User: What surface does this antibody Fv cover on its target, a single-stranded DNA-binding protein from Hydrogenophaga sp.?

Target: MNNVIVIQRHAHLAGAVKLEFVKGREGQLARAVLTAISNQYRGRGEEREERSIAIRWTLWGTQAEHAAEYLGKGSHVNLLGRVHNTQYQDSEGREVHGLEFTAEDIDYLDSKAKREARRARHSAHSAHNQARSKRQPAHA

Starting Fv: VH: QVQLQQSDAELVKPGASVKISCKASGYTLEVLFIHWAKQKPEQGLEWIGYIVLQTGNTKYNEKFKGKATLTADKSSSTAYMQLNSLTSEDSAVYFCKRGILSHWGQGTTLTVSS VL: DIQMTQSPASLSVSVGETVTITCRASENVNKNVAWYQQKQGKSPQLLVYAAKNLGDGVPSRFSGSGSGTQYSLKINSLQSEDFGSYYCQHDYSHPQTFGGGTRLEIK

Here is the predicted structure of the unmutated complex.
């Protein structure tokens, strides 16, 4: 176990899970990408500050298939996984450095009913905002 | 509210092939995994594999490679399982299902009889 | 392949009793376990997914628990409509496999 361990608790997905099938050594392999957003508070009392932490997680194989089927925008999860450096040269020979986060475990924190209720509230909220945006303010 | 409707029961001779259908209806998902399972009374349930309806990607239980072939027709929202070189060991009820969060089809009984 | 060993194979109990059915996975399946109920002549119906989450419309007398290799389905205050067969399944890896089933008979 030589990897840095990453835990993102009480995160919500920023959007849909992107699923693709790539060529592996022994046939097609599922790969999924999702972005999870969690909030952290800094300071205490009146000086408490909220900051969003967004992590793009990659999942492989059966875990990718499950994520694509179970999760969607706003899904509430805990994630645990590892991170490693990425480095490659672009078409102009420049080195590009980054981090890749690979999820190994995902806890569902929503029931199916809660997920569907959240989607209904989001749809109602969007319709309300659209109705409000169609009202034009009076000019002085 | 996706519903899965399977084709009718089949009575076939050993050595023949059969094609069982599973039509999905209801609200559409961007990704729909259709899984297949075999059930015999004394042997319980076995997972055969899946097909992604929209893309045609498949995965098979190694035990069923060569026996089962999974295909899909996206325009009719229908998944198919063909079973080849039938023997009495293939007599069973076959189910299609979505992933673990959804309903199962009603089942298709296959009887292979000489 | 990961094997799911389900116990007991059959159980005869009275209405109102509490029942626990167990599944042991041969390897860690990390809560990727579902439970199904199957009535005679019908297709299976989802009870629990991801070890502990109740399926839509499932009565609260059903509950799932477990982690690692050990998982359980509990039925509190058994009702007459609860008789039938129960199966566990893992979907942690391919192939998915099912437990051998538990036939629940009501006295």
């Amino acid at each position: 176990m030589n990897n840095v361990i990453v835990i993102q608790r009480h995160a919500h997905l920023a959007g849909a899970v992107k699923l693709e099938f790539v060529k592996g050594r022994e046939g097609q392999l599922a790969r999924a990408v999702l972005t999870a957003i969690s909030n952290q508070y800094r300071g205490r009392g009146e000086e408490r500050e909220e900051r969003s932490i967004a992590i793009r997680w990659t999942l492989w194989g059966t875990q990718a298939e499950h994520a694509a089927e179970y999760l969607g925008k706003g899904s509430h999860v805990n994630l645990l996984g590892r991170v490693h450096n990425t480095q490659y040269q672009d078409s102009e020979g420049r080195e590009v450095h980054g981090l890749e986060f690979t999820a190994e475990d995902i806890d569902y924190l929503d029931s199916k009913a809660k997920r569907e209720a959240r989607r209904a509230r989001h749809s109602a909220h969007s319709a309300h905002n659209q109705a409000r945006s169609k009202r034009q303010p009076a000019h002085a | 509210q996706v519903q899965l409707q399977q084709s009718d029961a089949e009575l076939v001779k050993p050595g023949a092939s059969v094609k069982i259908s599973c039509k999905a209806s209801g609200y559409t998902l961007e990704v729909l995994f259709i899984h297949w399972a075999k059930q015999k009374p004394e042997q319980g349930l076995e997972w055969i594999g899946y097909i992604v309806l929209q893309t045609g990607n498949t995965k098979y239980n190694e035990k069923f490679k060569g026996k089962a072939t999974l295909t899909a027709d996206k325009s009719s929202s229908t998944a198919y399982m063909q079973l080849n070189s039938l023997t009495s060991e293939d007599s069973a009820v076959y189910f299609c299902k979505r992933g673990i969060l959804s309903h199962w089809g009603q089942g298709t009984t296959l009887t292979v009889s000489s | 392949d990961i094997q799911m060993t389900q116990s007991p194979a059959s159980l005869s109990v009275s209405v109102g009793e509490t029942v626990t059915i167990t599944c042991r996975a041969s390897e860690n399946v990390n809560k990727n376990v579902a439970w199904y109920q199957q009535k005679q002549g019908k297709s299976p119906q989802l009870l629990v997914y991801a070890a502990k989450n109740l399926g839509d419309g499932v009565p609260s007398r059903f509950s799932g628990s477990g982690s690692g290799t050990q998982y359980s389905l509990k039925i509190n205050s058994l009702q007459s409509e609860d008789f039938g067969s129960y199966y566990c399944q893992h979907d942690y890896s391919h192939p998915q496999t099912f437990g051998g089933g538990t036939r629940l008979e009501i006295k």

Reply: It covers a helical face bearing T62, E65, H66, E69 and Y70, flanked by strands carrying hydrophobic L19 and F21 and, elsewhere, D105, D107 and Y108. Numbering is sequential along each chain. The structures and binding effects described here, however plausible, are computed rather than measured.

User: What does heavy-chain Y50D/I100P/L101E with light-chain N30D do?

Reply: Heavy-chain Y50 hydrogen-bonds to target E65, I100 and L101 lie against target Y70, and light-chain N30 grazes target E104 and D105. Predicted binding is greatly reduced. No reliable pose emerges; adding three carboxylates near an acidic surface may be responsible.

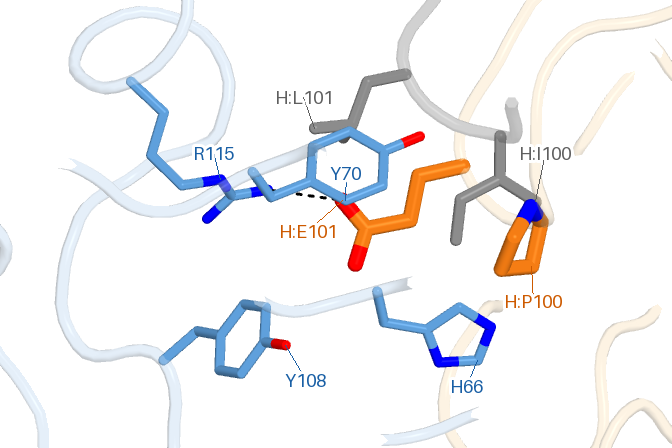
Heavy-chain I100P/L101E near target Y70 and Y108, with old side chains gray, new ones orange and target residues blue. The close-ups each come from a single predicted structure, whose polar contacts are dashed; the description keeps to bonds found in a majority of the models.

User: And heavy-chain L101K with light-chain D91H?

Reply: L101 touches target Y70 and bonds through its backbone to K112, while D91 contacts target H66. Predicted binding is essentially unchanged. The pose shifts and that K112 bond disappears, but both replacements keep the other contacts, suggesting some tolerance. The start remains the running best.

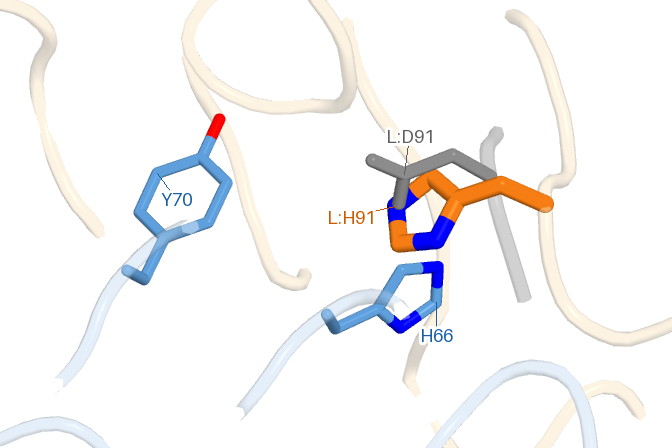
Light-chain D91H beside target H66 and Y70.

User: What about heavy-chain K59A/I100L?

Reply: K59 bonds to the backbone of target Q28, and I100 rests on target Y70. Again predicted binding is about unchanged, so neither mutation stays. Alanine loses the bond, perhaps offset by new backbone bonds from heavy-chain L100 and T28 to target Y70 and S123.

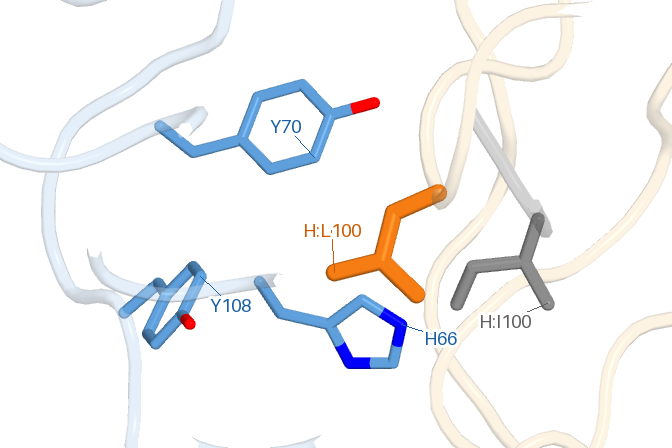
Heavy-chain I100L among target H66, Y70 and Y108.

User: How does heavy-chain Y50N/R98L with light-chain Y49L/D91R fare?

Reply: In that order, the original residues meet target E65, E69 (faintly), K112 and H66. This variant has sharply reduced predicted binding and cannot be placed confidently. Like the first variant, it removes heavy-chain Y50, hinting that this tyrosine matters.

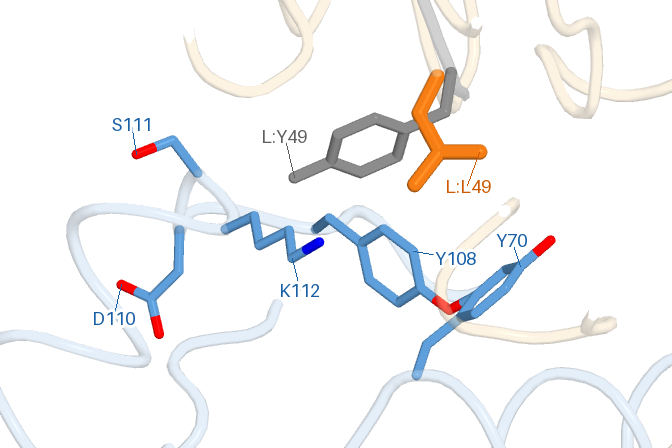
Light-chain Y49L overlaid on the earlier pose, near target Y70 and K112.

User: And light-chain Y92K/Q96F?

Reply: Y92 only brushes target T62, and Q96 has no steady partner. Predicted binding is improved, making this the running best. K92 bonds to T62 through its backbone and F96 packs against it, while light-chain D56 gains a salt bridge to target R119. The phenyl ring plausibly fills space beside the helix, though neither mutation is tested alone.

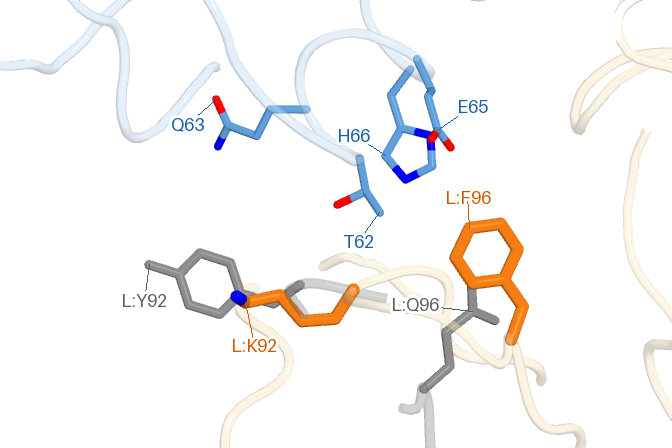
Light-chain Y92K/Q96F beside target T62 and H66.

User: What comes of heavy-chain L29F/T55F?

Reply: Neither original residue steadily touches the target. The pair leaves predicted binding roughly unchanged and is not kept. F29 finds no partner, while F55 reaches target F21, a gain possibly cancelled as light-chain K31 loses its salt bridges to target D105 and D107.

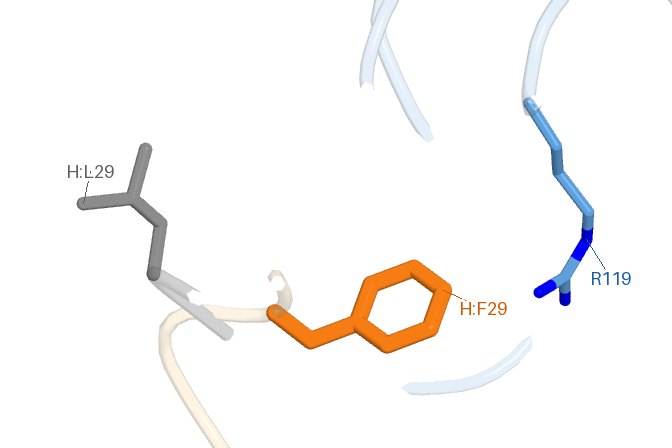
Heavy-chain L29F and target R119, with the earlier binder overlaid on the new pose.

User: And heavy-chain V52K with light-chain N53R?

Reply: V52 sits against target F21, and N53 skims target Y108 and D110. Predicted binding is strongly reduced, with no dependable pose. A charged lysine probably suits the phenyl ring of F21 poorly, although the arginine may contribute.

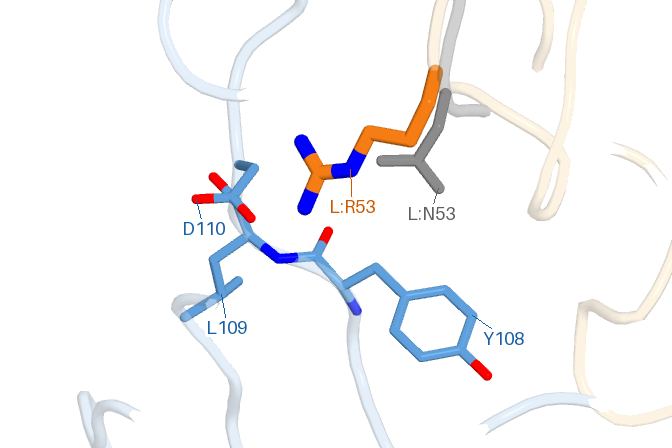
Light-chain N53R overlaid on the earlier pose, near target Y108 and D110.

User: What about heavy-chain N57T with light-chain K31R/Y49R/A50F?

Reply: Heavy-chain N57 touches target F21. Light-chain K31 pairs with target D105 and D107, Y49 meets target Y70 and R115, and A50 touches target Y108. Here predicted binding is improved, and all four mutations join the running best. T57 adds packing and a hydrogen bond with Q28, R31 keeps the D105 bridge, and R49 stays on Y70. F50 spans both Y70 and Y108, aromatic packing that may outweigh several lost hydrogen bonds.

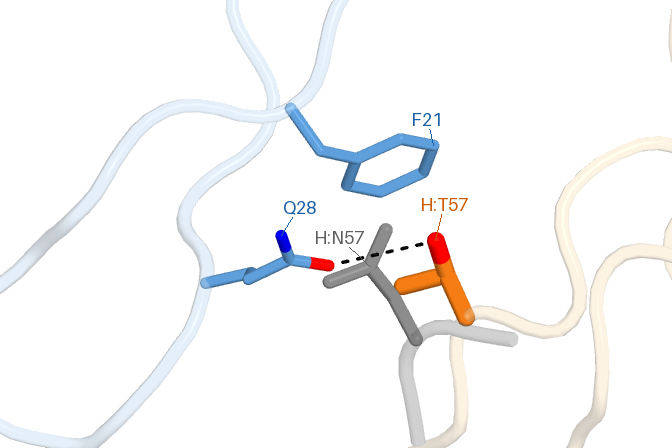
Heavy-chain N57T beside target F21 and Q28.

User: And heavy-chain T57D with light-chain K92Y?

Reply: T57 contacts target F21 and Q28, and the K92 backbone bonds to target T62. The result is reduced predicted binding. Tyrosine preserves that backbone bond, whereas aspartate loses Q28, making T57D the likelier cause.

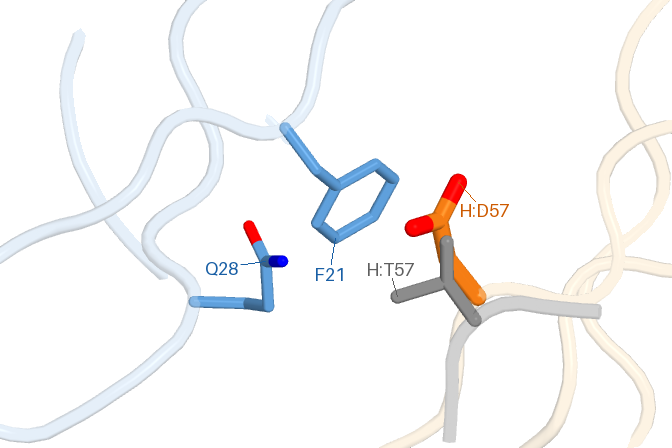
Heavy-chain T57D beside target F21 and Q28.

User: How about heavy-chain T55F with light-chain D91Q?

Reply: T55 lacks a stable contact, while D91 packs against target H66 and bonds to it through the backbone. With these, predicted binding is improved, giving a new running best. F55 covers target L19 and F21, Q91 keeps the backbone bond, and light-chain F96 now reaches H66. Burying the hydrophobic patch probably helps, but T55F brings no net gain in its earlier pairing, so D91Q or the changed background may matter.

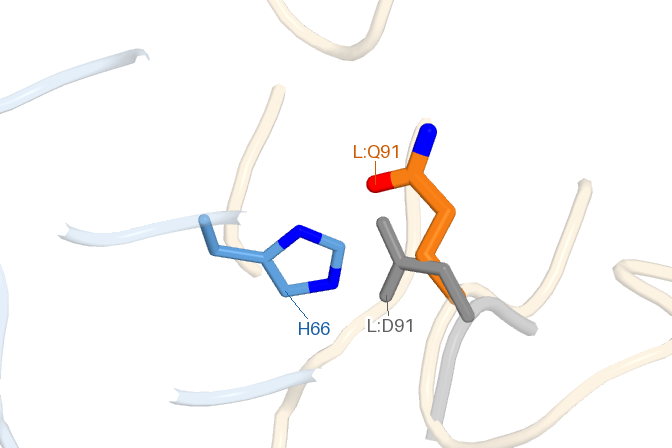
Light-chain D91Q beside target H66.

User: What does light-chain F50V/S93Y do?

Reply: F50 lies across target Y70 and Y108, and S93 grazes target T62. Predicted binding is reduced. Y93 remains peripheral, while valine touches only Y108, apparently too small to span both rings.

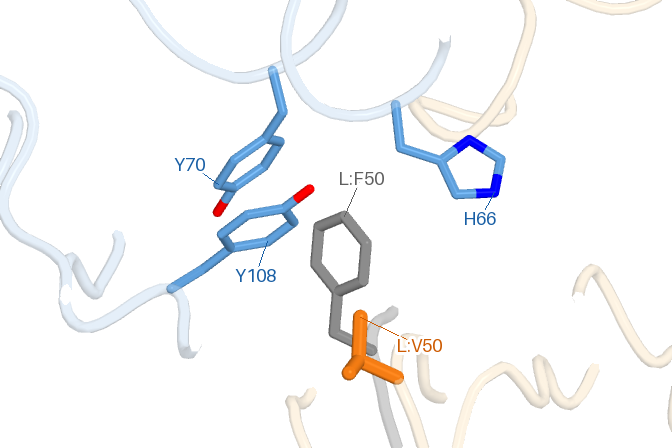
Light-chain F50V near target Y70 and Y108.

User: And heavy-chain F33S with light-chain F50Y?

Reply: F33 nestles among target L19, F21, E65 and E69, while F50 covers the two target tyrosines. Predicted binding is severely reduced, and the pose is uncertain. Serine likely leaves a central cavity, though the added hydroxyl on light-chain Y50 could also interfere.

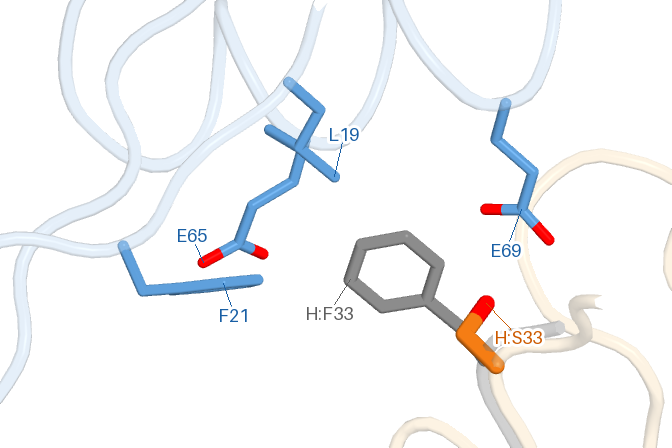
Heavy-chain F33S overlaid on the earlier pose, among target L19, F21, E65 and E69.

User: What about heavy-chain G99S with light-chain N53I?

Reply: The G99 backbone bonds to target E69, and N53 bonds to the backbone of target Y108. Predicted binding is reduced by a wide margin. Serine still bonds to E69, isoleucine trades its predecessor's bond for packing, and heavy-chain I100 stops packing against E69. These modest changes do not fully explain so large a drop.

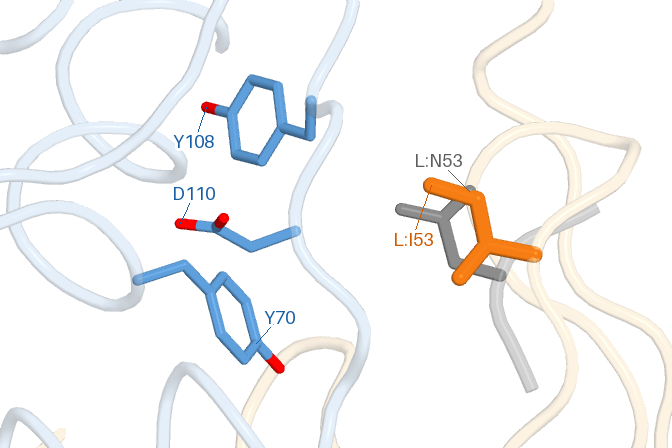
Light-chain N53I near target Y108 and D110.

User: And light-chain R31D/F50L?

Reply: In the running best, R31 bridges target D105 and D107, and F50 contacts target Y70 and Y108. This pair gives greatly reduced predicted binding. Aspartate loses both bridges and is presumably repelled by those acids, while leucine, like valine, misses Y70.

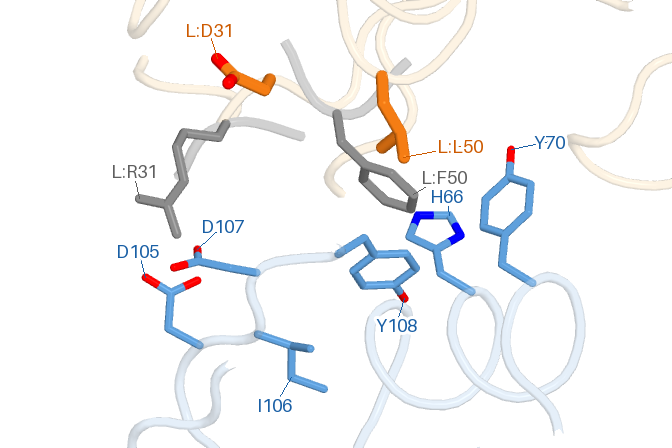
Light-chain R31D/F50L near target Y70, D105, D107 and Y108.

User: How does light-chain R31A/N32D fare?

Reply: R31 holds the same two aspartates, and N32 lightly touches target H66. Predicted binding is reduced. D32 stays marginal and alanine makes no lasting contact, which again points to the missing salt bridges.

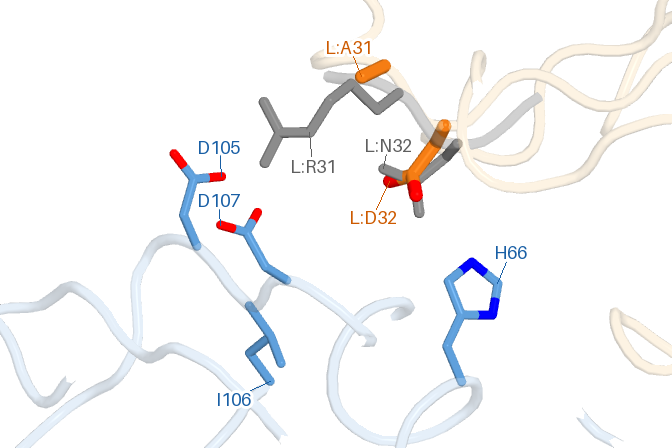
Light-chain R31A/N32D near target H66, D105 and D107.

User: Which design is best overall?

Reply: It combines heavy-chain T55F/N57T with light-chain K31R/Y49R/A50F/D91Q/Y92K/Q96F. Its predicted binding is greatly improved over the start, and its interface is modelled with confidence.

Final Fv: VH: QVQLQQSDAELVKPGASVKISCKASGYTLEVLFIHWAKQKPEQGLEWIGYIVLQFGTTKYNEKFKGKATLTADKSSSTAYMQLNSLTSEDSAVYFCKRGILSHWGQGTTLTVSS VL: DIQMTQSPASLSVSVGETVTITCRASENVNRNVAWYQQKQGKSPQLLVRFAKNLGDGVPSRFSGSGSGTQYSLKINSLQSEDFGSYYCQHQKSHPFTFGGGTRLEIK

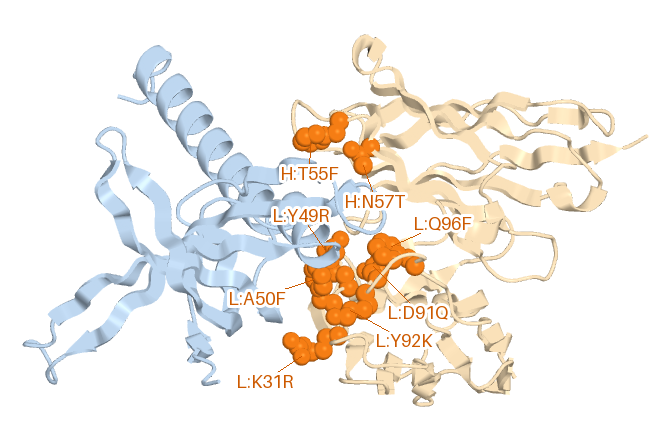
The final complex, with the target pale blue, the binder pale orange and mutated side chains as orange spheres.

User: What does this target want from a binder?

Reply: The predictions favor hydrophobic cover for target L19 and F21, supplied by heavy-chain F33, V52 and F55, with threonine at heavy-chain 57 reaching target Q28. Along the helix, they favor hydrogen bonds from heavy-chain Y50 and light-chain H94 to target E65, backbone bonds from heavy-chain G99 and I100 to target E69, and light-chain F96 against target T62 and H66. Target Y70 and Y108 suit a phenyl ring at light-chain 50, and target D105 and D107 suit a positive side chain at light-chain 31.

Because the mutations come in groups, individual roles remain inferences. With that caution, the predictions argue against adding acids near the target's carboxylates, placing charge against its F21, shrinking heavy-chain F33, heavy-chain Y50 or light-chain F50, and replacing heavy-chain G99 together with light-chain N53.